# Minibinder variants against ribosomal protein bS18 alanine N-acetyltransferase

The target is [ribosomal protein bS18]-alanine N-acetyltransferase from Actinomycetota.

Target sequence: MPVTSATIRSMQWSDVESVVALEQQLFPVDAWSPEAFWAELALVPQTRCYIVAVDSHEQIVGYAGLFNAGSDADIQTVAVAPDAQGRGIGRLLLRSLLDTARSRGSSRVFLEVRSDNASAMAMYLAHGFEQLNVRRDYYAPGVDAVVMRLMVGHE

Starting binder sequence: DLEERLRRLFELDEEEFLEVAREVFEEMGGDIEAFLRLVARVMKNAEEYRERIRKLFDKFPEIQEAFNRRRRR

The predicted pose of the binder on its target:
């Protein structure tokens, strides 16, 4: 399914209020605070890349963030508004972060994903991520953190 | 007291603010989330918070390391 009418751009300070509203909707127990997002943006572009997906009405429907250090990068978050899920927006966000990681010289990209998030797992596997480790009950009893890694090609 | 000390320094001396903020971070036991909330309370706006946090992270790598190791969602 192609992504229709959504575009990717850099996250700005003025976006944080909207991003936090989505964050609280998506992660009601452990949402990041506005202060945490502000601190992430303070590290752009040196060790961070933060992006938003915007629909045709200028509404933020997704966001994502990358941490890079040396030859390693971590995908910090990839989030899509509930009413916008299933339309390829997560894949668009992911690919944008991977392009940035490559352009900044990363050779390995890591992430952690909830074991109960089958759609995210499928997306990461489809992009070449491999499972490295499982941190049992990390998020809740029976909900593990699956640690995944992508080796960035340089053939 | 810690908040009031930082609030006075915020307006007066950026360099002293950074040094005292590091001491406050240590007194809070390296609790990065509580520390960031305290710093945000003494700033006038998000832009000033961003600039001061960037300078803190640049000057004191241990604070940035604590931030980088935050629990994921």
């Amino acid at each position: 399914m192609p992504v229709t009418s959504a575009t990717i751009r850099s996250m700005q300070w003025s976006d944080v209020e909207s991003v936090v509203a989505l964050e609280q909707q998506l992660f009601p127990v452990d949402a990041w605070s506005p202060e945490a997002f502000w601190a992430e943006l303070a590290l752009v572009p040196q060790t961070r890349c933060y992006i938003v997906a915007v629909d045709s009405h200028e509404q933020i429907v997704g966001y994502a963030g990358l941490f890079n250090a040396g030859s390693d990068a971590d995908i910090q978050t990839v989030a899509v508004a509930p009413d916008a899920q299933g339309r390829g927006i997560g894949r668009l966000l992911l690919r944008s972060l991977l392009d940035t990681a490559r352009s900044r010289g990363s050779s390995r990209v890591f992430l952690e994903v909830r074991s109960d998030n089958a759609s995210a797992m499928a997306m990461y596997l489809a992009h070449g991520f491999e499972q490295l480790n499982v941190r049992r009950d990390y998020y809740a009893p029976g909900v593990d953190a699956v640690v995944m890694r992508l080796m960035v090609g340089h053939e | 007291d810690l908040e009031e000390r930082l609030r006075r320094l915020f307006e007066l001396d950026e360099e002293e603010f950074l040094e005292v903020a590091r001491e406050v971070f240590e007194e809070m036991g390296g609790d990065i989330e509580a520390f960031l909330r305290l710093v945000a309370r003494v700033m006038k706006n998000a832009e000033e918070y961003r600039e001061r946090i960037r300078k803190l992270f640049d000057k004191f790598p241990e604070i940035q390391e604590a931030f980088n190791r935050r629990r994921r969602r």

All structures and binding outcomes here are computed predictions, not measurements.

1. Arginine 72, in the binder's C-terminal tail, changes to leucine. The arginine only grazes the target around Gln76, Glu112 and Tyr138. Seemingly, the variant's predicted affinity is higher than that of the starting design. Leu72 packs against target Trp32 and Gln76, probably because a compact nonpolar side chain settles there better than a long charged one. This variant becomes the reference, the best design so far, on which further replacements are made.

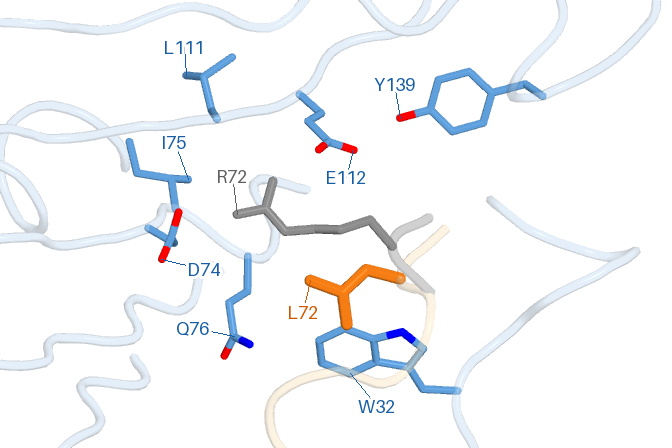
Arginine 72 to leucine near target Trp32 and Gln76, with the old side chain gray, the new one orange and target residues blue. The close-ups each come from a single predicted structure, whose polar contacts are dashed; the text follows the consensus of the predictions, so the two can differ.

2. Arginine 73, the binder's last residue, changes to histidine. The arginine forms a salt bridge with target Glu23, hydrogen-bonds to Thr77 and lies against Phe27, Asp30 and Trp32. From what the model says, the replacement likely diminishes binding greatly. His73 stays in the site and hydrogen-bonds to target Glu23 and Trp32, but the salt bridge is gone and binder Asn68 leaves target Phe67. The lost charge pairing may contribute in this setting. Arg73 is kept.

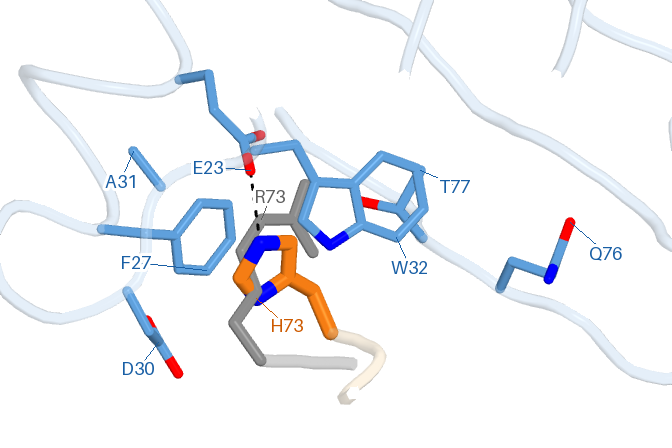
Arginine 73 to histidine, with target Glu23, Phe27, Asp30 and Trp32.

3. Arginine 70 in the tail changes to histidine. The arginine pairs with target Glu40 and rests on Trp32, though it also lies near the like-charged Arg48. In comparison to the reference, the variant shows a large predicted loss of affinity. His70 finds no lasting contact, and binder Arg71 and Leu72 lose their holds on target Tyr138 and Gln76. The salt bridge probably positions the rest of the tail, so Arg70 stays.

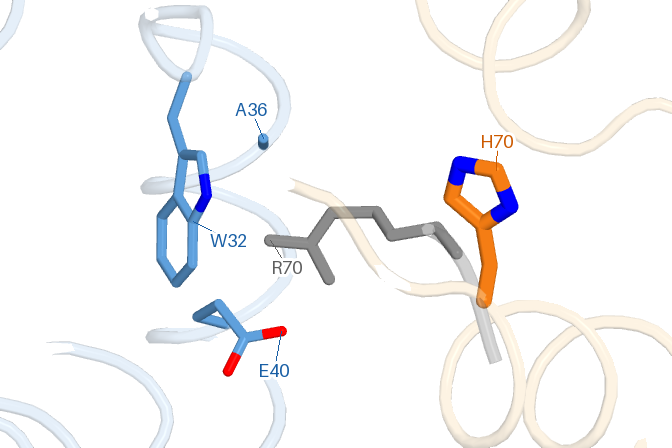
Arginine 70 to histidine, with target Trp32, Ala36 and Glu40.

4. Arginine 71 in the tail changes to threonine. The arginine lies against target Tyr138 and hydrogen-bonds to its backbone. With threonine, the modelled binder appears to bind less tightly. Thr71 hardly meets the tyrosine. Although it can donate a hydrogen bond, it is probably too short to reach, and the reference stands.

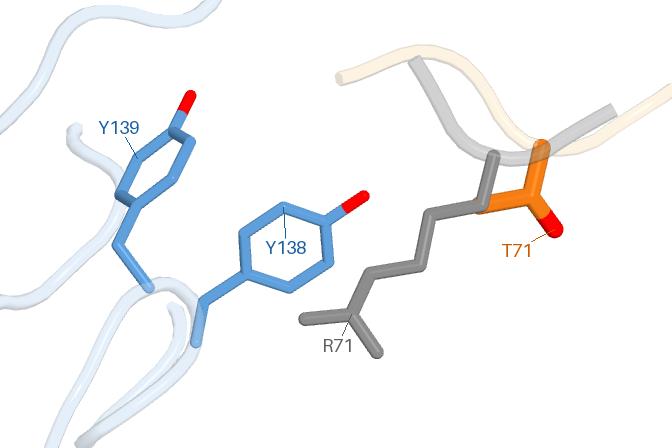
Arginine 71 to threonine, beside target Tyr138 and Tyr139.

5. Asparagine 68, in binder helix 5, changes to leucine. The asparagine hydrogen-bonds to target Arg48 and touches target Phe67. The variant's computed affinity is far lower than that of the reference. Leu68 still touches that phenylalanine, but its side chain cannot accept a hydrogen bond. Binder helix 4 also loses packing against target Glu35, Trp38 and Ala39, which suggests that the polar contact helps seat the whole binder. Asn68 is retained.

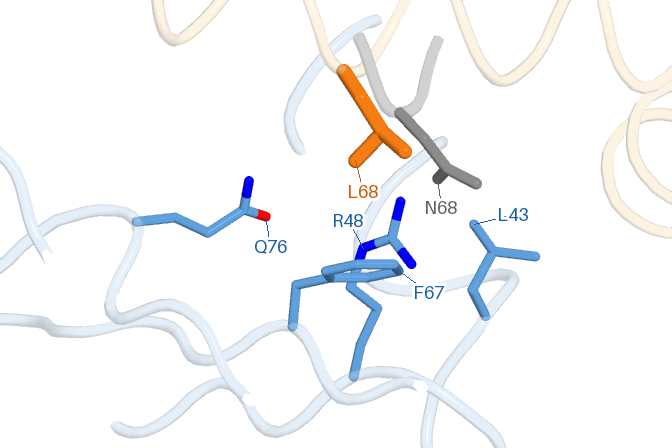
Asparagine 68 to leucine, with target Arg48 and Phe67.

6. Leucine 36, in binder helix 3, changes to glutamine. The leucine makes only light contact with target Glu35, Ala36 and Ala39. According to the model, the replacement likely weakens binding severely. No reliable bound arrangement emerges, and such light contacts do not explain why. A polar group may be poorly tolerated beside the alanines, or may disturb the binder's own packing. The reference is unchanged.

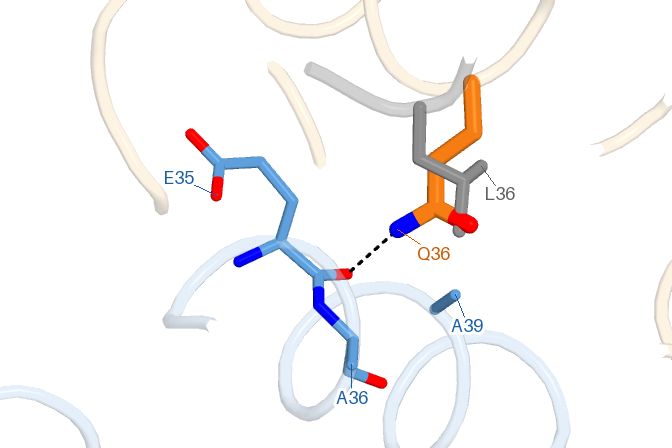
Leucine 36 to glutamine, with target Glu35, Ala36 and Ala39.

7. Leucine 72, which rests on target Trp32 and Gln76, changes to valine. Relative to the reference, the binder carrying valine shows a predicted loss of affinity. Val72 keeps the contact with the glutamine but not with the tryptophan. Being one carbon shorter, it probably cannot span both, and Leu72 stays.

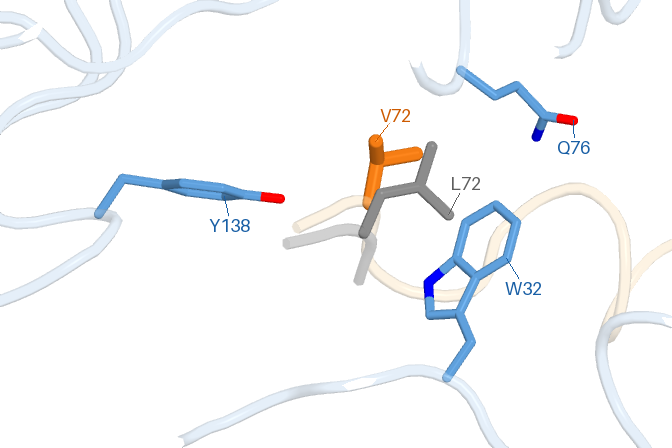
Leucine 72 to valine, with target Trp32 and Gln76.

8. Alanine 46 changes to proline, and leucine 72 to phenylalanine. The alanine, in binder helix 4, touches target Trp13 and Trp38, while the leucine touches Trp32 and Gln76. With this pair, the binder is predicted to bind less tightly. Pro46 keeps both tryptophan contacts. Phe72 retains Gln76 and makes a backbone hydrogen bond to target Tyr138, but loses Trp32. That loss may matter, though the effects of the two replacements cannot be separated. Neither is kept.

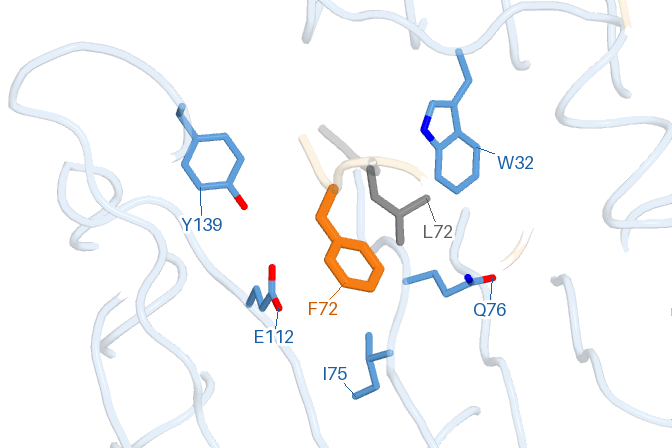
Leucine 72 to phenylalanine, with target Trp32, Gln76 and Glu112.

9. Leucine 36 changes to isoleucine, and leucine 72 to alanine. The first skims target Glu35, Ala36 and Ala39, and the second sits on Trp32 and Gln76. Seemingly, the variant's computed affinity is lower than the reference's. Ile36 packs against target Glu35 and Ala36, while binder Tyr49 stops packing against Glu35. Ala72 loses both of the leucine's partners. This fits the valine result, but the isoleucine may share the cost, and both are dropped.

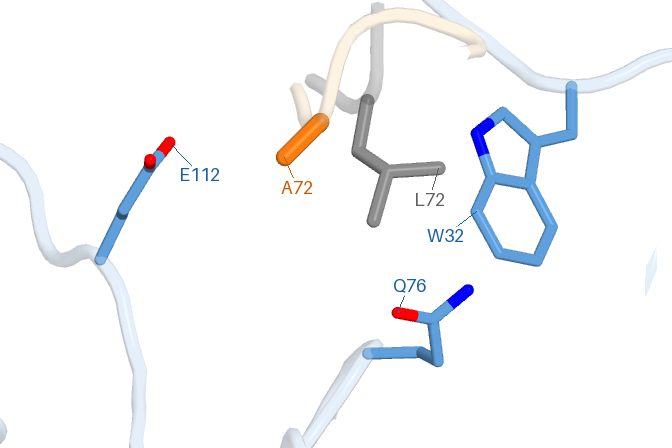
Leucine 72 to alanine, with target Trp32, Gln76 and Glu112.

10. Arginine 70, the tail residue that pairs with target Glu40 and touches Trp32, changes to leucine. From what the model says, this likely diminishes binding sharply. Like histidine, leucine makes no stable contact here, and the tail again loses its hydrogen bond to target Tyr138 and its packing on Gln76. The shared pattern suggests that this position needs reach and a positive charge. Arg70 remains.

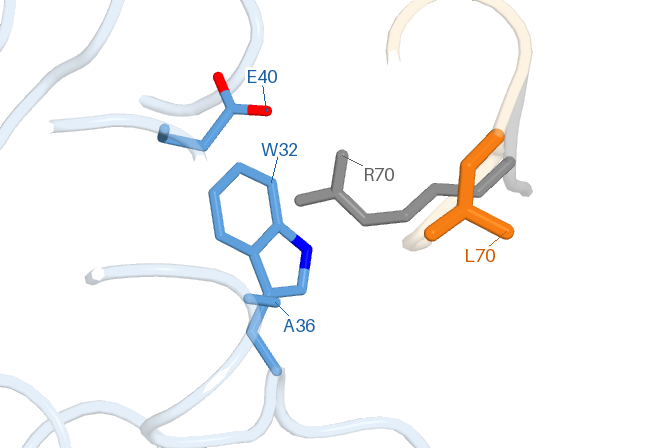
Arginine 70 to leucine, with target Trp32, Ala36 and Glu40.

11. Leucine 36 changes to proline, and phenylalanine 67 to leucine. The leucine lightly touches target Glu35, Ala36 and Ala39, while binder Phe67, in helix 5, covers target Ala36, Ala39, Glu40 and Leu43. Against the reference, the variant shows a steep predicted loss of affinity. The model cannot place it with confidence. Proline could distort helix 3, and leucine offers less surface than the aromatic ring, so either could be responsible. Neither is adopted.

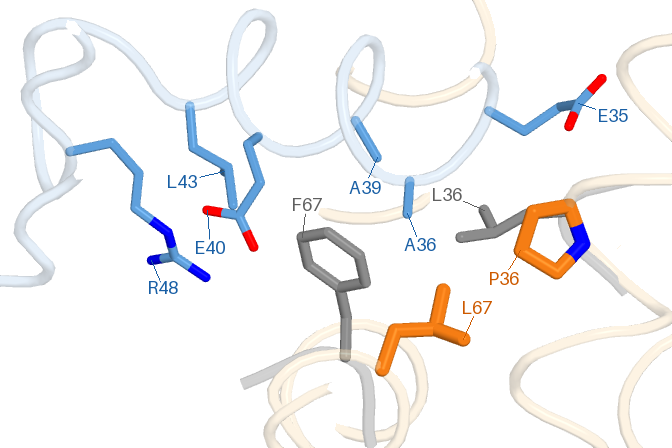
Phenylalanine 67 to leucine and leucine 36 to proline, overlaid on the reference pose near target Ala36, Ala39 and Leu43.

12. Arginine 73 changes to isoleucine. The terminal arginine bonds to target Glu23 and Thr77 and lies along Phe27, Asp30 and Trp32. With isoleucine, the modelled binder appears to bind far less tightly. Its placement on the target becomes uncertain. A branched hydrocarbon has nothing to offer the acidic Glu23, which may be the reason. The reference holds.

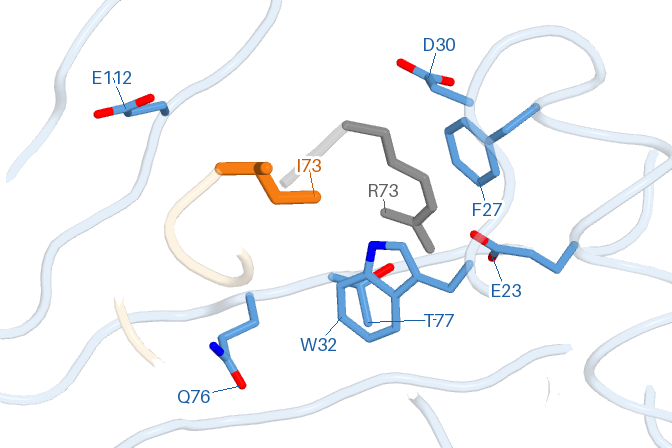
Arginine 73 to isoleucine, overlaid on the reference pose near target Glu23, Phe27 and Trp32.

13. Arginine 71, which touches target Tyr138 and hydrogen-bonds to its backbone, changes to leucine. The variant's predicted affinity is much lower than that of the reference. Leu71 only brushes the tyrosine. Together with the threonine result, this points to a need for a long hydrogen-bond donor, though the contacts do not explain why leucine costs more. Arg71 is kept.

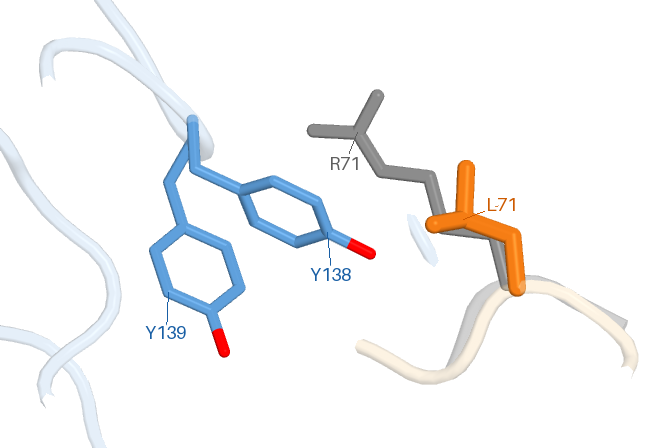
Arginine 71 to leucine, beside target Tyr138 and Tyr139.

14. Alanine 40, in binder helix 3, changes to histidine. The alanine touches target Glu35. By the model's account, the replacement likely enhances binding. His40 hydrogen-bonds to that glutamate and also packs against target Trp38. Elsewhere, binder Gln64 meets target Leu43, and binder Arg70 leaves Trp32. The imidazole ring probably helps by supplying both a polar partner and a flat packing surface, which a methyl group cannot. This variant becomes the reference.

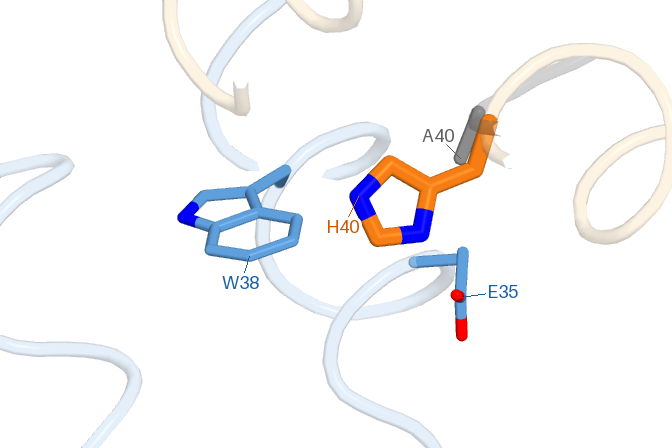
Alanine 40 to histidine, with target Glu35 and Trp38.

15. Phenylalanine 57 changes to valine, and arginine 73 to phenylalanine. Phe57, in binder helix 4, rests on target Ala39 and Leu43, and Arg73 pairs with target Glu23 beside Phe27 and Trp32. In comparison to the reference, the variant shows a large computed loss of affinity. No dependable complex is predicted. The pair shrinks a hydrophobic contact and removes a polar one, and either change could account for the result. Both are discarded.

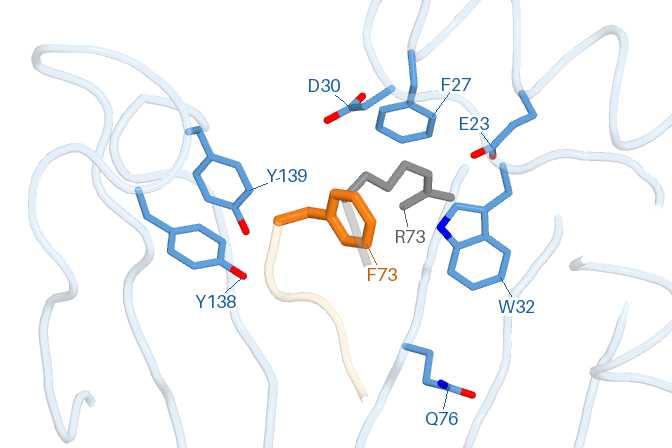
Arginine 73 to phenylalanine, overlaid on the reference pose near target Glu23, Phe27 and Trp32.

16. Arginine 73, with its salt bridge to target Glu23 and hydrogen bond to Thr77, changes to tyrosine. With this replacement, the binder is expected to bind much less tightly. Again the model settles on no clear position. Tyrosine can donate a hydrogen bond, but its bulky, rigid ring may not present the hydroxyl where the glutamate can use it. The reference stays.

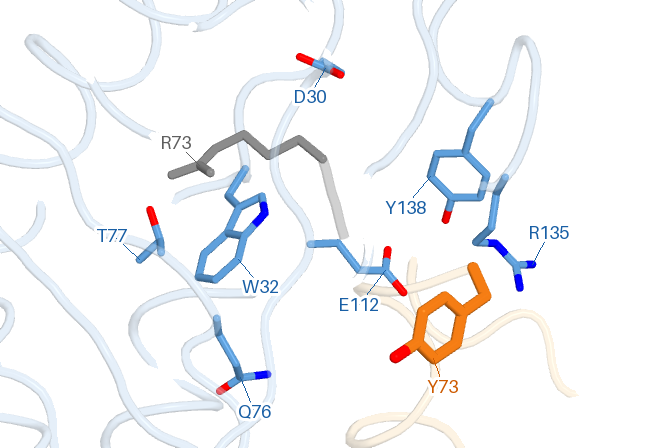
Arginine 73 to tyrosine, overlaid on the reference pose near target Asp30, Trp32 and Thr77.

17. Phenylalanine 67 changes to tyrosine, and arginine 73 to histidine. Binder Phe67 lies over target Ala36, Ala39, Glu40 and Leu43, while Arg73 reaches Glu23 and its neighbors. Seemingly, the variant's predicted affinity is far lower than the reference's. Its bound geometry is uncertain. The added hydroxyl may suit the largely nonpolar patch poorly, but His73 alone was already costly in variant 2, so the tyrosine's share is unknown. Neither is carried forward.

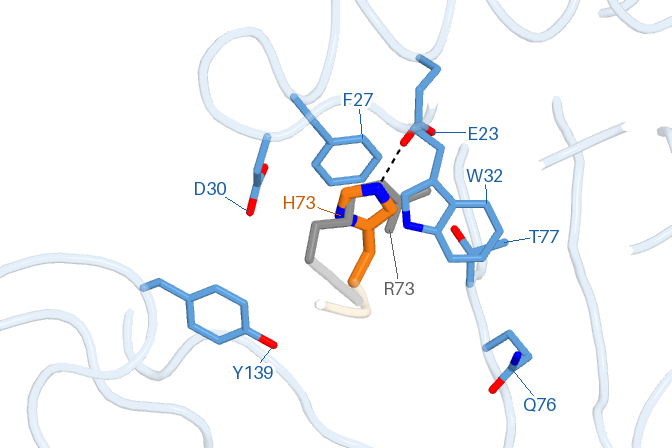
Arginine 73 to histidine, with target Glu23, Phe27, Trp32 and Thr77.

18. Leucine 36, in helix 3 and now just skimming target Glu35 and Ala39, changes to lysine. From what the model says, this likely diminishes binding substantially. No convincing complex forms, even though lysine could in principle pair with the glutamate. As with glutamine, the likely inference is that this position prefers a nonpolar side chain, and Leu36 stays.

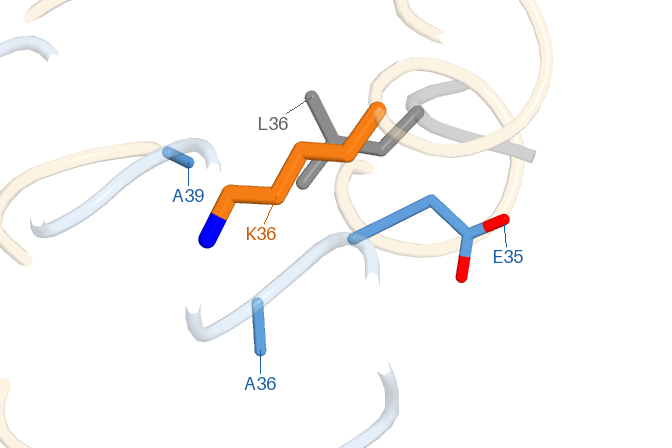
Leucine 36 to lysine, with target Glu35, Ala36 and Ala39.

19. Arginine 50 changes to isoleucine, and arginine 73 to histidine. Arg50, in binder helix 4, touches target Trp13, while Arg73 bonds to Glu23 and Thr77 and lies against Phe27, Asp30 and Trp32. Compared with the reference, the variant shows a large predicted gain in affinity. Ile50 packs against target Trp13, Trp38 and Ala42, and binder Glu47 gains a hydrogen bond to Trp13. His73 hydrogen-bonds to target Glu23 and rests on Phe27 and Trp32. Better filling of the hydrophobic patch is a plausible reason, especially as earlier His73 variants fared poorly. However, Ile50 is never tested alone, so the gain belongs to the pair, and both are kept.

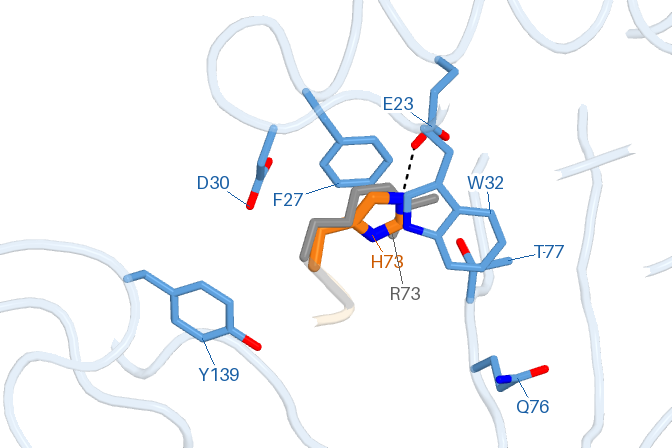
Arginine 73 to histidine, among target Glu23, Phe27, Asp30 and Trp32.

Variant 19 is the best design overall. It carries His40, Ile50, Leu72 and His73, and is predicted to bind far more tightly than the starting design, with a confidently modelled interface.

Final binder sequence: DLEERLRRLFELDEEEFLEVAREVFEEMGGDIEAFLRLVHRVMKNAEEYIERIRKLFDKFPEIQEAFNRRRLH

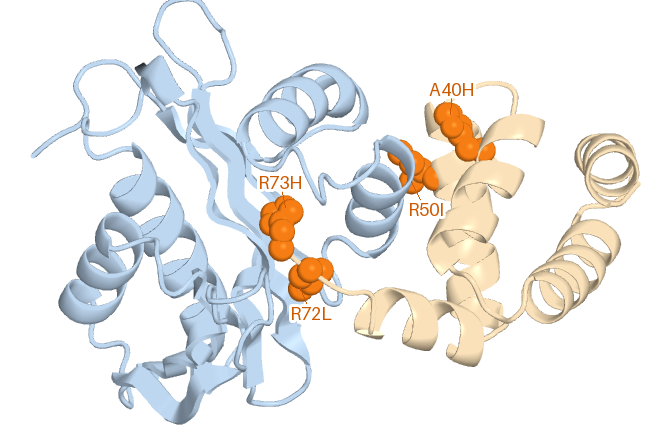
The final complex, with the target pale blue, the binder pale orange and side chains that differ from the start as orange spheres.

The predictions favor a binder that covers the target's Trp13, Trp38, Ala39, Ala42 and Leu43 with nonpolar side chains. In the final design, binder Ala46, Ile50, Ile53, Phe57 and Phe67 do this, although none is tested by a single replacement. Around that patch, the model prefers matched polar partners: binder His40 for target Glu35, and binder Asn68 for target Arg48.

In the binder's tail, the predictions favor arginine at 70 for target Glu40, arginine at 71 for the backbone of target Tyr138, and leucine at 72 to span target Trp32 and Gln76. Position 73 appears to need a hydrogen-bond donor that fits beside target Glu23, Phe27 and Trp32. Arginine serves, while histidine is favored only in the variant that also has Ile50.

The predictions argue against polar or charged side chains at binder position 36, leucine in place of the polar residues at 68, 70 or 71, smaller side chains at 72, and isoleucine or large aromatic rings at 73.